# A nanobody against a phage tail collar domain

The starting design is a 118-residue nanobody (VHH) that sits against a helical stretch of its target, the Phage Tail Collar Domain from the Terrabacteria group, and reaches onto nearby loops. All structures and binding outcomes here are computed predictions, and none comes from an experiment.

Target sequence: MDPLLGDLELFPYGFAPAHWMECAGQILGISQNQALYSLIGTTFGGNGTTTFMLPNIPEDKCPYGMRYYICIQGMYPSRN

Starting nanobody: QVQLQESGGGLVQAGGSLRLSCAASGTTVSNNLTGWYRQAPGKEREFVATILVRGRLEYADSVKGRFTISRDNAKNTVYLQMNSLKPEDTAVYYCAVLDVYLSETWYWGQGTQVTVSS

In silico complex, binder last:
Amino acid sequence: MDPLLGDLELFPYGFAPAHWMECAGQILGISQNQALYSLIGTTFGGNGTTTFMLPNIPEDKCPYGMRYYICIQGMYPSRN
Amino acid sequence: QVQLQESGGGLVQAGGSLRLSCAASGTTVSNNLTGWYRQAPGKEREFVATILVRGRLEYADSVKGRFTISRDNAKNTVYLQMNSLKPEDTAVYYCAVLDVYLSETWYWGQGTQVTVSS
């Protein structure tokens, strides 16, 4: 099943698989991540003009030594 | 061809209200990020309010509690209700759509002037 853009997943790998980023509160540019910005906006921070932020889910909030990752390149979620 | 047409700007005294409208064609407001940005003389364009694709409303801190963004999907129109206006709200207000389906690009209206006198 193909991931949707903005999906959150727990992964055990210790590295971000292709098309995913660790949920570590990174600042992203809106112009380079327009589709993701359209979905999550500034929910997790950023100025809403040039920047937004990813969720920050630290290791102690994650089970079994896993980490949360967000899909930064995937199918755009469709509305019904 | 995407077109955005703003209306509702004007001159108003401090404490007053205005309602801005943005009629869209060539894109849909219900499926895309839509919102309002403003640019005061000598300043950079800044975020005011948006409706995310999932329907979540977001506001700049400077307008929270005073401005309300909404949309009418049947009319393909986005609104900005501006209450308790202050002289610092004086700016050209731009309607914007980020159309992720057509070309993943921003479309902008021509802008409407809002002037708040003290």

Residues are numbered sequentially along each chain, without an antibody numbering scheme. The binder's CDR3 lies against target Gln34, Ala35, Tyr37 and Tyr76, while Leu33 of CDR1 rests on target Tyr37 and Ser38. CDR2 runs along the target from Ser38 to Thr43, and framework Phe47 meets target Gly48 and Thr49. Each step mutates the current lead, the best design so far, and is compared with it.

## CDR3 and CDR1 around the helical stretch

Step 1 is p.Tyr101Lys, and predicted affinity stays about the same. In CDR3, Tyr101 packs against target Tyr76, whereas the lysine finds no lasting partner. Losing this aromatic contact costs so little that it probably contributes little. The starting design remains the lead.

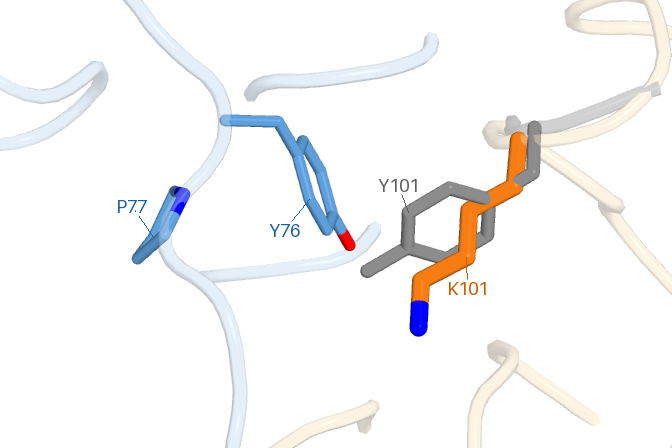
The p.Tyr101Lys site with target Tyr76 and Pro77; in close-ups the old side chain is gray, the new one orange and target residues blue. The close-ups each come from a single predicted structure, whose polar contacts are dashed; the text follows the consensus of the predictions, so the two can differ.

Step 2, p.Glu104Asp, also leaves predicted affinity essentially unchanged. Binder Glu104 hydrogen-bonds through its backbone to target Gln34 and through its side chain to the backbone of Ala35. Aspartate, shorter by a methylene, keeps the backbone bond and turns its side chain to Gln34. The exchange appears to be even, and it is not carried forward.

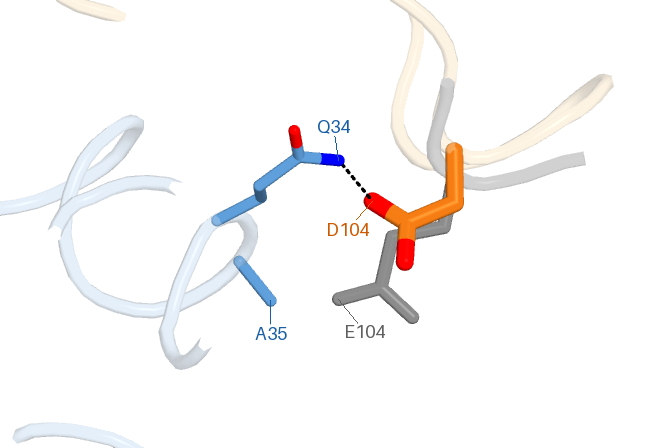
The p.Glu104Asp site beside target Gln34 and Ala35.

With p.Leu33Ala in step 3, predicted affinity decreases. This CDR1 leucine covers target Tyr37 and Ser38, and the alanine variant cannot be placed reliably on the target. A methyl group is probably too small to supply the same nonpolar packing, so leucine stays.

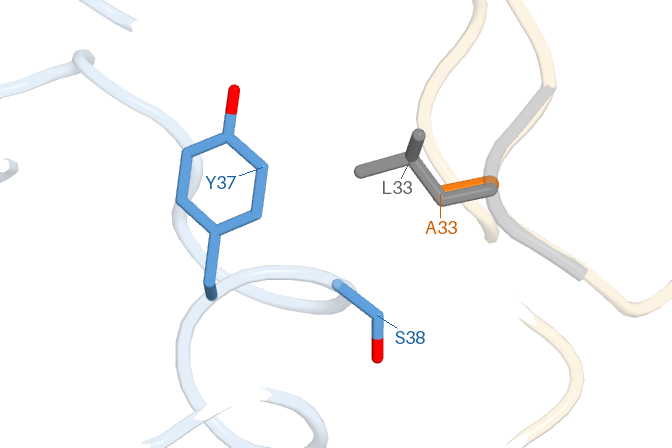
The p.Leu33Ala variant laid onto the lead's pose, with target Tyr37 and Ser38.

Step 4 tries p.Glu104Arg, which decreases predicted affinity. No dependable binding arrangement emerges, so arginine's contacts are unknown. Glutamate and aspartate both accept hydrogen bonds around target Gln34 and Ala35, and a long, positively charged donor is plausibly a poor substitute. The lead keeps glutamate.

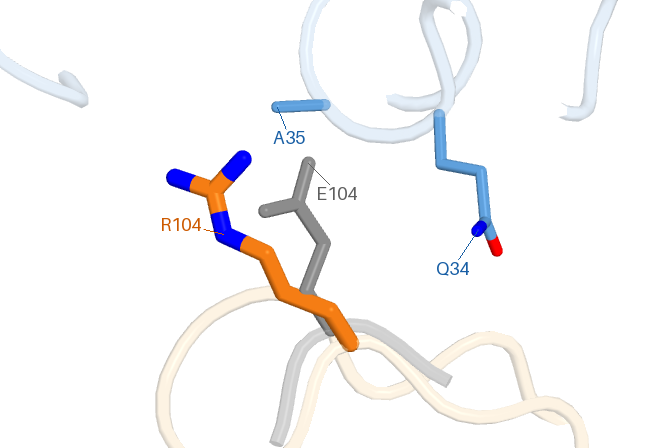
The p.Glu104Arg site with target Gln34 and Ala35.

## Across the three binding loops

Step 5 combines p.Leu33Pro + p.Val53Ile + p.Glu58Ser, and predicted affinity decreases. Besides removing Leu33, this alters two CDR2 residues. Val53 packs against target Ser38, Leu39 and Tyr76, with its backbone hydrogen-bonded to Ser38 and Arg79, while Glu58 bonds to target Thr42 and Thr43. The variant's placement is uncertain, and the loss cannot be assigned to any one mutation. None is kept.

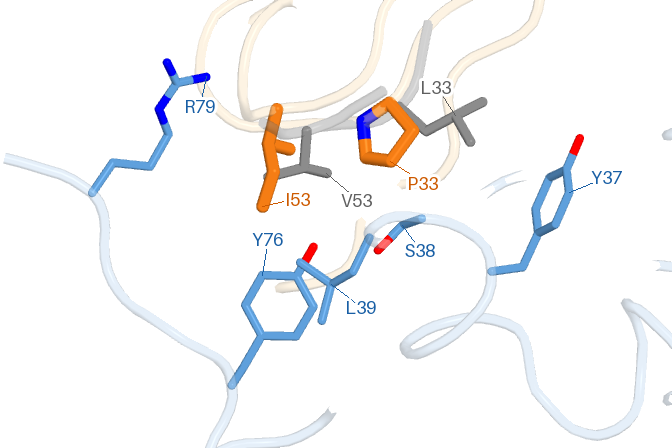
The p.Val53Ile and p.Leu33Pro sites laid onto the lead's pose, with target Tyr37, Ser38, Leu39, Tyr76 and Arg79.

In step 6, p.Thr105Ser makes no appreciable difference to predicted affinity. Neither side chain at this CDR3 position holds a steady contact with the target, which fits the result. Elsewhere, binder Val53 loses its packing on target Leu39 at no evident cost. The lead is unchanged.

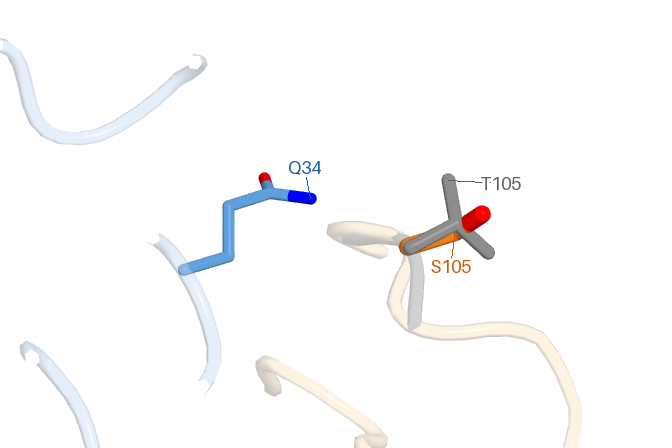
The p.Thr105Ser site near target Gln34.

Step 7 introduces p.Glu58Asn, and predicted affinity increases sharply. Binder Glu58 packs on target Gly41 and Thr42 and bonds to the backbones and side chains of Thr42 and Thr43. Asparagine retains the Thr42 packing and bonds to the Thr42 backbone and the Thr43 side chain. Elsewhere, the binder's own Tyr37 gains a hydrogen bond to the backbone of target Gly48, and binder Val53 leaves target Leu39.

The gain comes with fewer bonds at position 58 itself. A likely reason is that a short, neutral amide can both donate and accept hydrogen bonds without the cost of stripping water from a charge. This variant becomes the current lead.

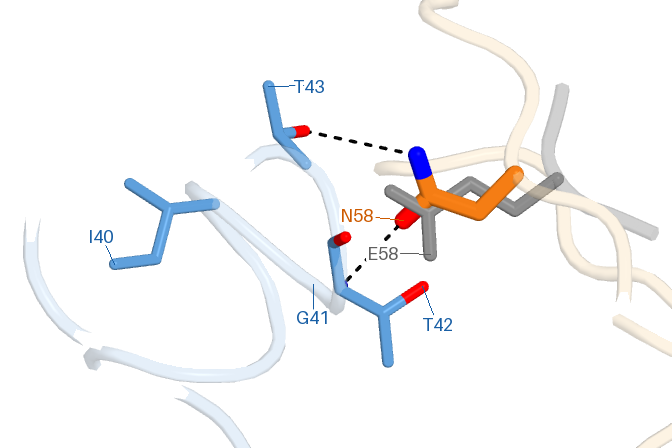
The p.Glu58Asn site with target Ile40, Gly41, Thr42 and Thr43.

Step 8 makes p.Leu52Phe + p.Leu98Phe + p.Thr105Ser, and a large decrease in predicted affinity follows. In the lead, Leu52 of CDR2 packs on target Ile40 and Gly41, Leu98 of CDR3 packs on Gln34, and Thr105 only grazes Gln34. The variant has no trustworthy pose. Rigid rings may crowd the spaces the leucines occupy, but this step cannot separate the mutations, and all are dropped.

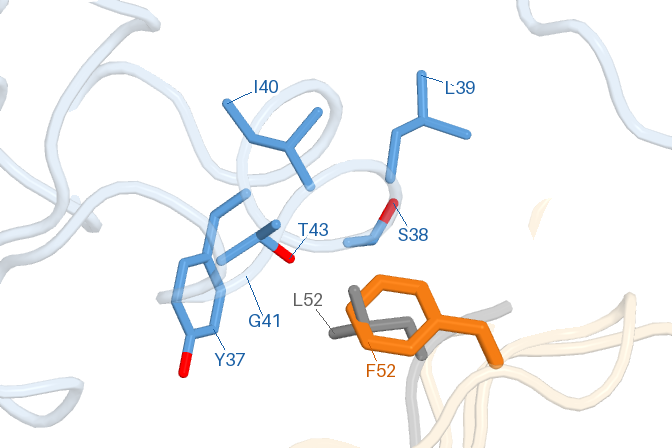
The p.Leu52Phe site with target Tyr37, Ser38, Leu39, Ile40, Gly41 and Thr43.

## The surface around target Gln34, Tyr37 and Tyr76

Step 9 returns to p.Tyr101Lys, now alongside Asn58, and predicted affinity holds roughly level. Tyrosine's packing on target Tyr76 gives way to a glancing contact between lysine and target Ser78. Again the ring seems dispensable, but the lead stays as it is.

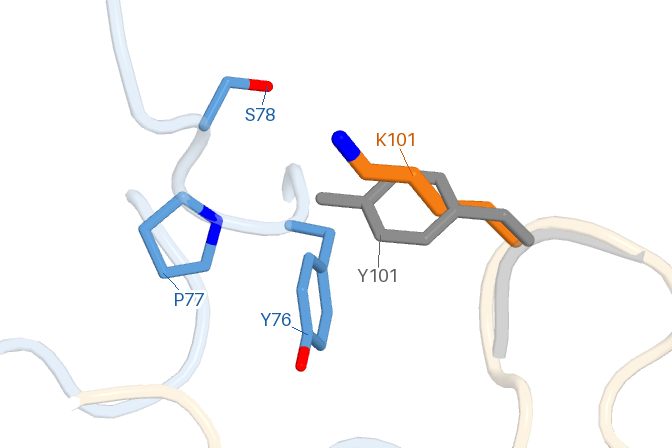
The p.Tyr101Lys site with target Tyr76, Pro77 and Ser78.

For p.Leu33Ser, in step 10, predicted affinity decreases steeply. A small polar side chain replaces the leucine lying on target Tyr37 and Ser38, and the complex can no longer be modelled with confidence. As with alanine, lost hydrophobic bulk is the likely cause. Leucine is retained.

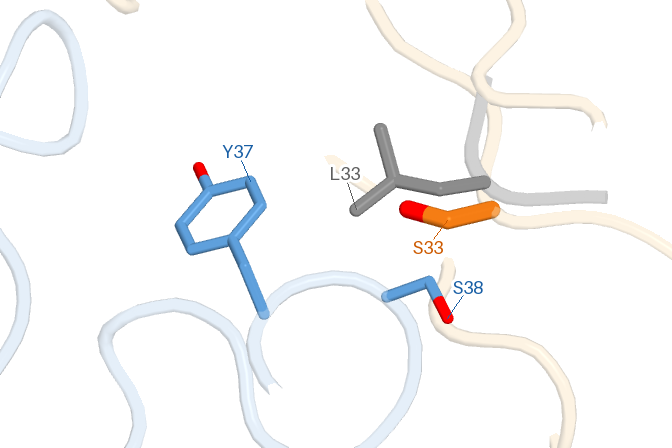
The p.Leu33Ser site beside target Tyr37 and Ser38.

Step 11, p.Trp106His, decreases predicted affinity by a wide margin. This CDR3 tryptophan both hydrogen-bonds to target Gln34 and packs against target Tyr37, and the histidine variant has no reliable placement. Histidine can form hydrogen bonds too, but its smaller, more polar ring probably cannot do both jobs. Tryptophan stays.

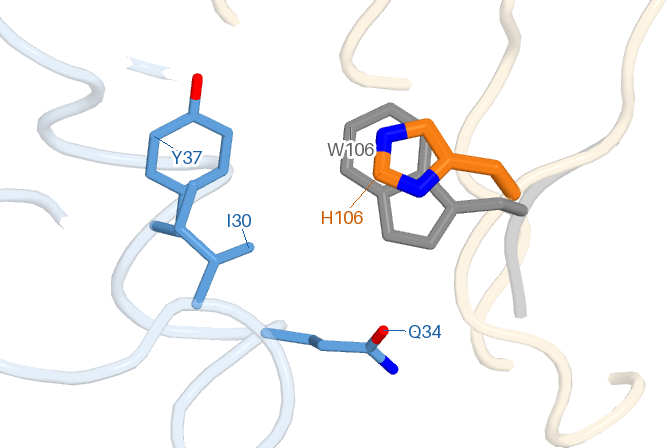
The p.Trp106His variant laid onto the lead's pose, with target Ile30, Gln34 and Tyr37.

Step 12 joins p.Tyr101Lys + p.Glu104Asp + p.Thr105Arg, and predicted affinity increases. Binder Lys101 now packs on target Tyr76, as tyrosine did. Asp104 keeps the backbone bond to target Gln34 and adds a side-chain bond to it, giving up glutamate's packing on Gln34 and its bond to Ala35. Arg105, like threonine, merely brushes Gln34.

These contacts do not clearly explain the gain. The lysine and aspartate mutations were each neutral alone in earlier leads, and the arginine is never tested alone, so the credit belongs to the set. All three enter the current lead.

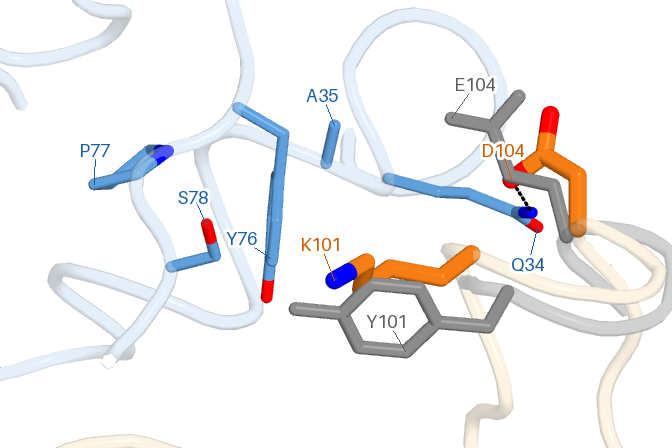
The p.Glu104Asp and p.Tyr101Lys sites with target Gln34, Ala35, Tyr76, Pro77 and Ser78.

In step 13, p.Leu33Gly brings a large decrease in predicted affinity. Glycine leaves no side chain to cover target Tyr37 and Ser38, and no convincing pose is found. Alanine, serine and glycine differ in polarity and flexibility but are all smaller than leucine, which points to lost packing as the shared problem. The lead keeps Leu33.

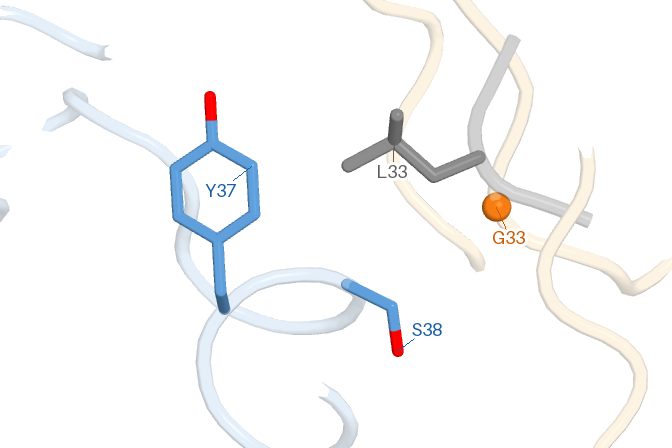
The p.Leu33Gly site with target Tyr37 and Ser38.

## CDR2 and the target's loops

Step 14 tests p.Leu52Phe alone, and predicted affinity decreases strongly. Binder Leu52 fits against target Ile40 and Gly41, whereas the phenylalanine variant cannot be positioned with confidence. Both residues are hydrophobic, so shape or size is the probable obstacle. This mutation could account for the loss in step 8, leaving the effect of p.Leu98Phe unknown. Leucine remains.

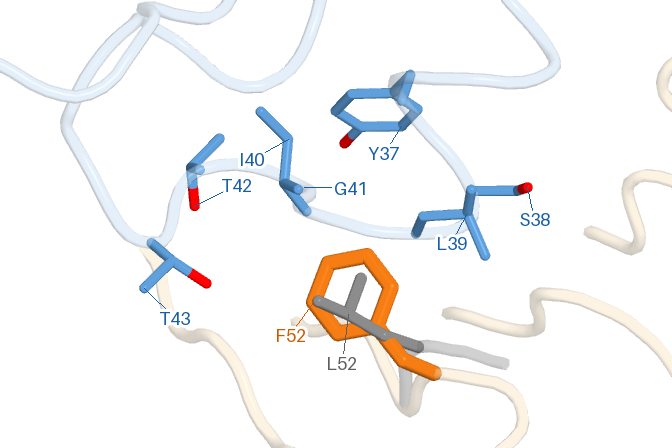
The p.Leu52Phe variant laid onto the lead's pose, with target Tyr37, Ser38, Leu39, Ile40, Gly41, Thr42 and Thr43.

Step 15 is p.Asn58Asp, and predicted affinity decreases. Aspartate still packs on target Thr42 and bonds to its backbone, but exchanges the bond to Thr43 for one to the Thr42 side chain. Since the two residues are nearly the same size, the comparison suggests that asparagine's neutrality or its ability to donate a hydrogen bond matters. Asn58 is kept.

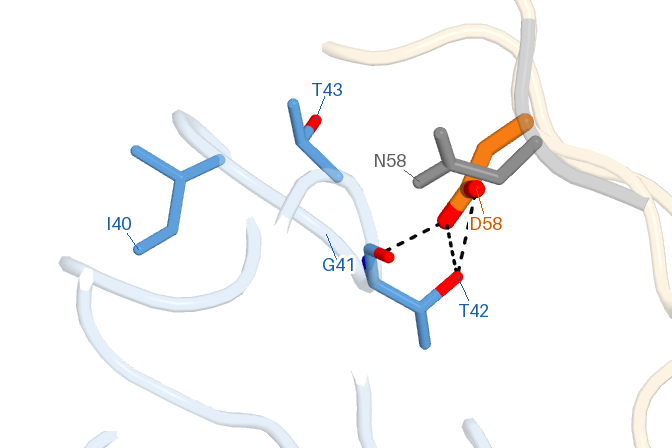
The p.Asn58Asp site with target Ile40, Gly41, Thr42 and Thr43.

With p.Asn58Lys in step 16, the decrease in predicted affinity is large. Asparagine's bonds to target Thr42 and Thr43 have no identifiable replacement, because the variant's pose is unreliable. Glutamate, aspartate and lysine all trail asparagine, suggesting that this uncharged loop prefers a compact, neutral partner. The lead does not change.

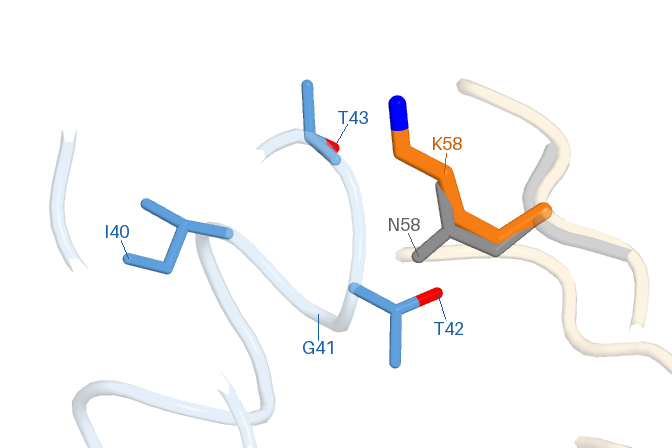
The p.Asn58Lys variant laid onto the lead's pose, with target Ile40, Gly41, Thr42 and Thr43.

Step 17 brings p.Arg54Phe, which increases predicted affinity. Binder Arg54 has no persistent target contact. Phenylalanine packs against target Leu39, Pro77, Ser78 and Arg79, and its backbone hydrogen-bonds to Arg79. The neighboring binder Val53 also gains packing on target Tyr76. The ring probably covers surface that arginine left unused, and removing a positive charge near Arg79 may help as well. This variant becomes the current lead.

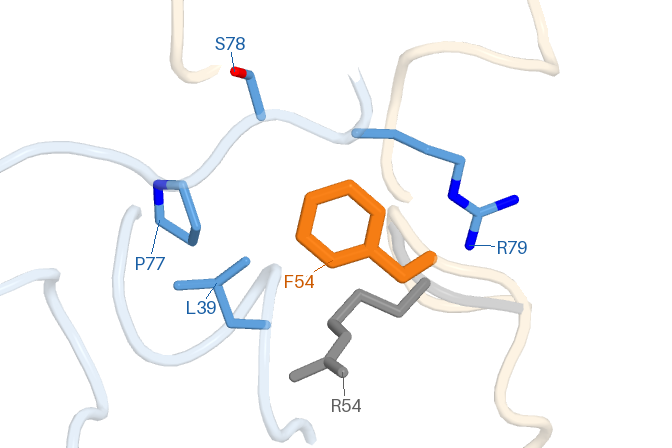
The p.Arg54Phe site with target Leu39, Pro77, Ser78 and Arg79.

Step 18 combines p.Leu52Met + p.Arg56Asn + p.Asn58Arg, and predicted affinity decreases greatly. Binder Met52 preserves the packing on target Ile40 and Gly41, but Asn56 loses arginine's contact with Thr43. Arg58 packs on and bonds to Thr43 while abandoning Thr42. Elsewhere, binder Tyr37 gains a bond to the backbone of target Gly48, and binder Val100 loses contact with target Ser38. The result fits a dislike of charge at position 58, though no mutation is isolated here. The set is not adopted.

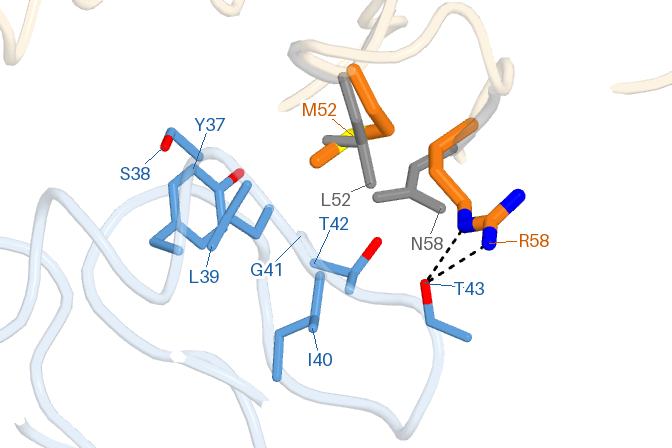
The p.Leu52Met and p.Asn58Arg sites with target Tyr37, Ser38, Leu39, Ile40, Gly41, Thr42 and Thr43.

## The whole interface

The best design overall comes from step 17 and carries p.Arg54Phe + p.Glu58Asn + p.Tyr101Lys + p.Glu104Asp + p.Thr105Arg. Its predicted affinity is far higher than the starting design's, and its interface is modelled with confidence.

Final nanobody: QVQLQESGGGLVQAGGSLRLSCAASGTTVSNNLTGWYRQAPGKEREFVATILVFGRLNYADSVKGRFTISRDNAKNTVYLQMNSLKPEDTAVYYCAVLDVKLSDRWYWGQGTQVTVSS

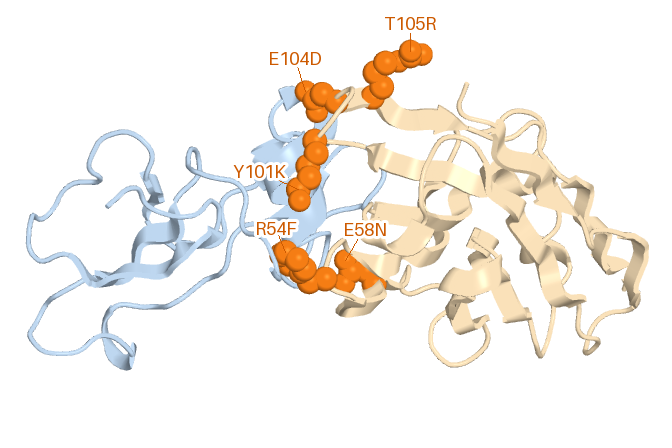
The whole final complex, with the target pale blue, the binder pale orange and side chains that differ from the start as orange spheres.

The predictions favor a binder that covers target Tyr37 with substantial nonpolar side chains: leucine at 33 and tryptophan at 106, which also bonds to target Gln34. In CDR2 they favor leucine at 52 against target Ile40 and Gly41, phenylalanine at 54 against Leu39 and Pro77 to Arg79, and a short neutral amide at 58 against Thr42 and Thr43. Binder Phe47, Val53, Arg56, Leu98 and Val100 also make contacts, but none is tested alone.

Around target Gln34, either acidic residue is tolerated at binder position 104. Positions 101 and 105 are more permissive, and Lys101, Asp104 and Arg105 are favored as a group. The predictions argue against small residues at 33, phenylalanine at 52, a charge of either sign at 58, arginine at 104 and histidine at 106.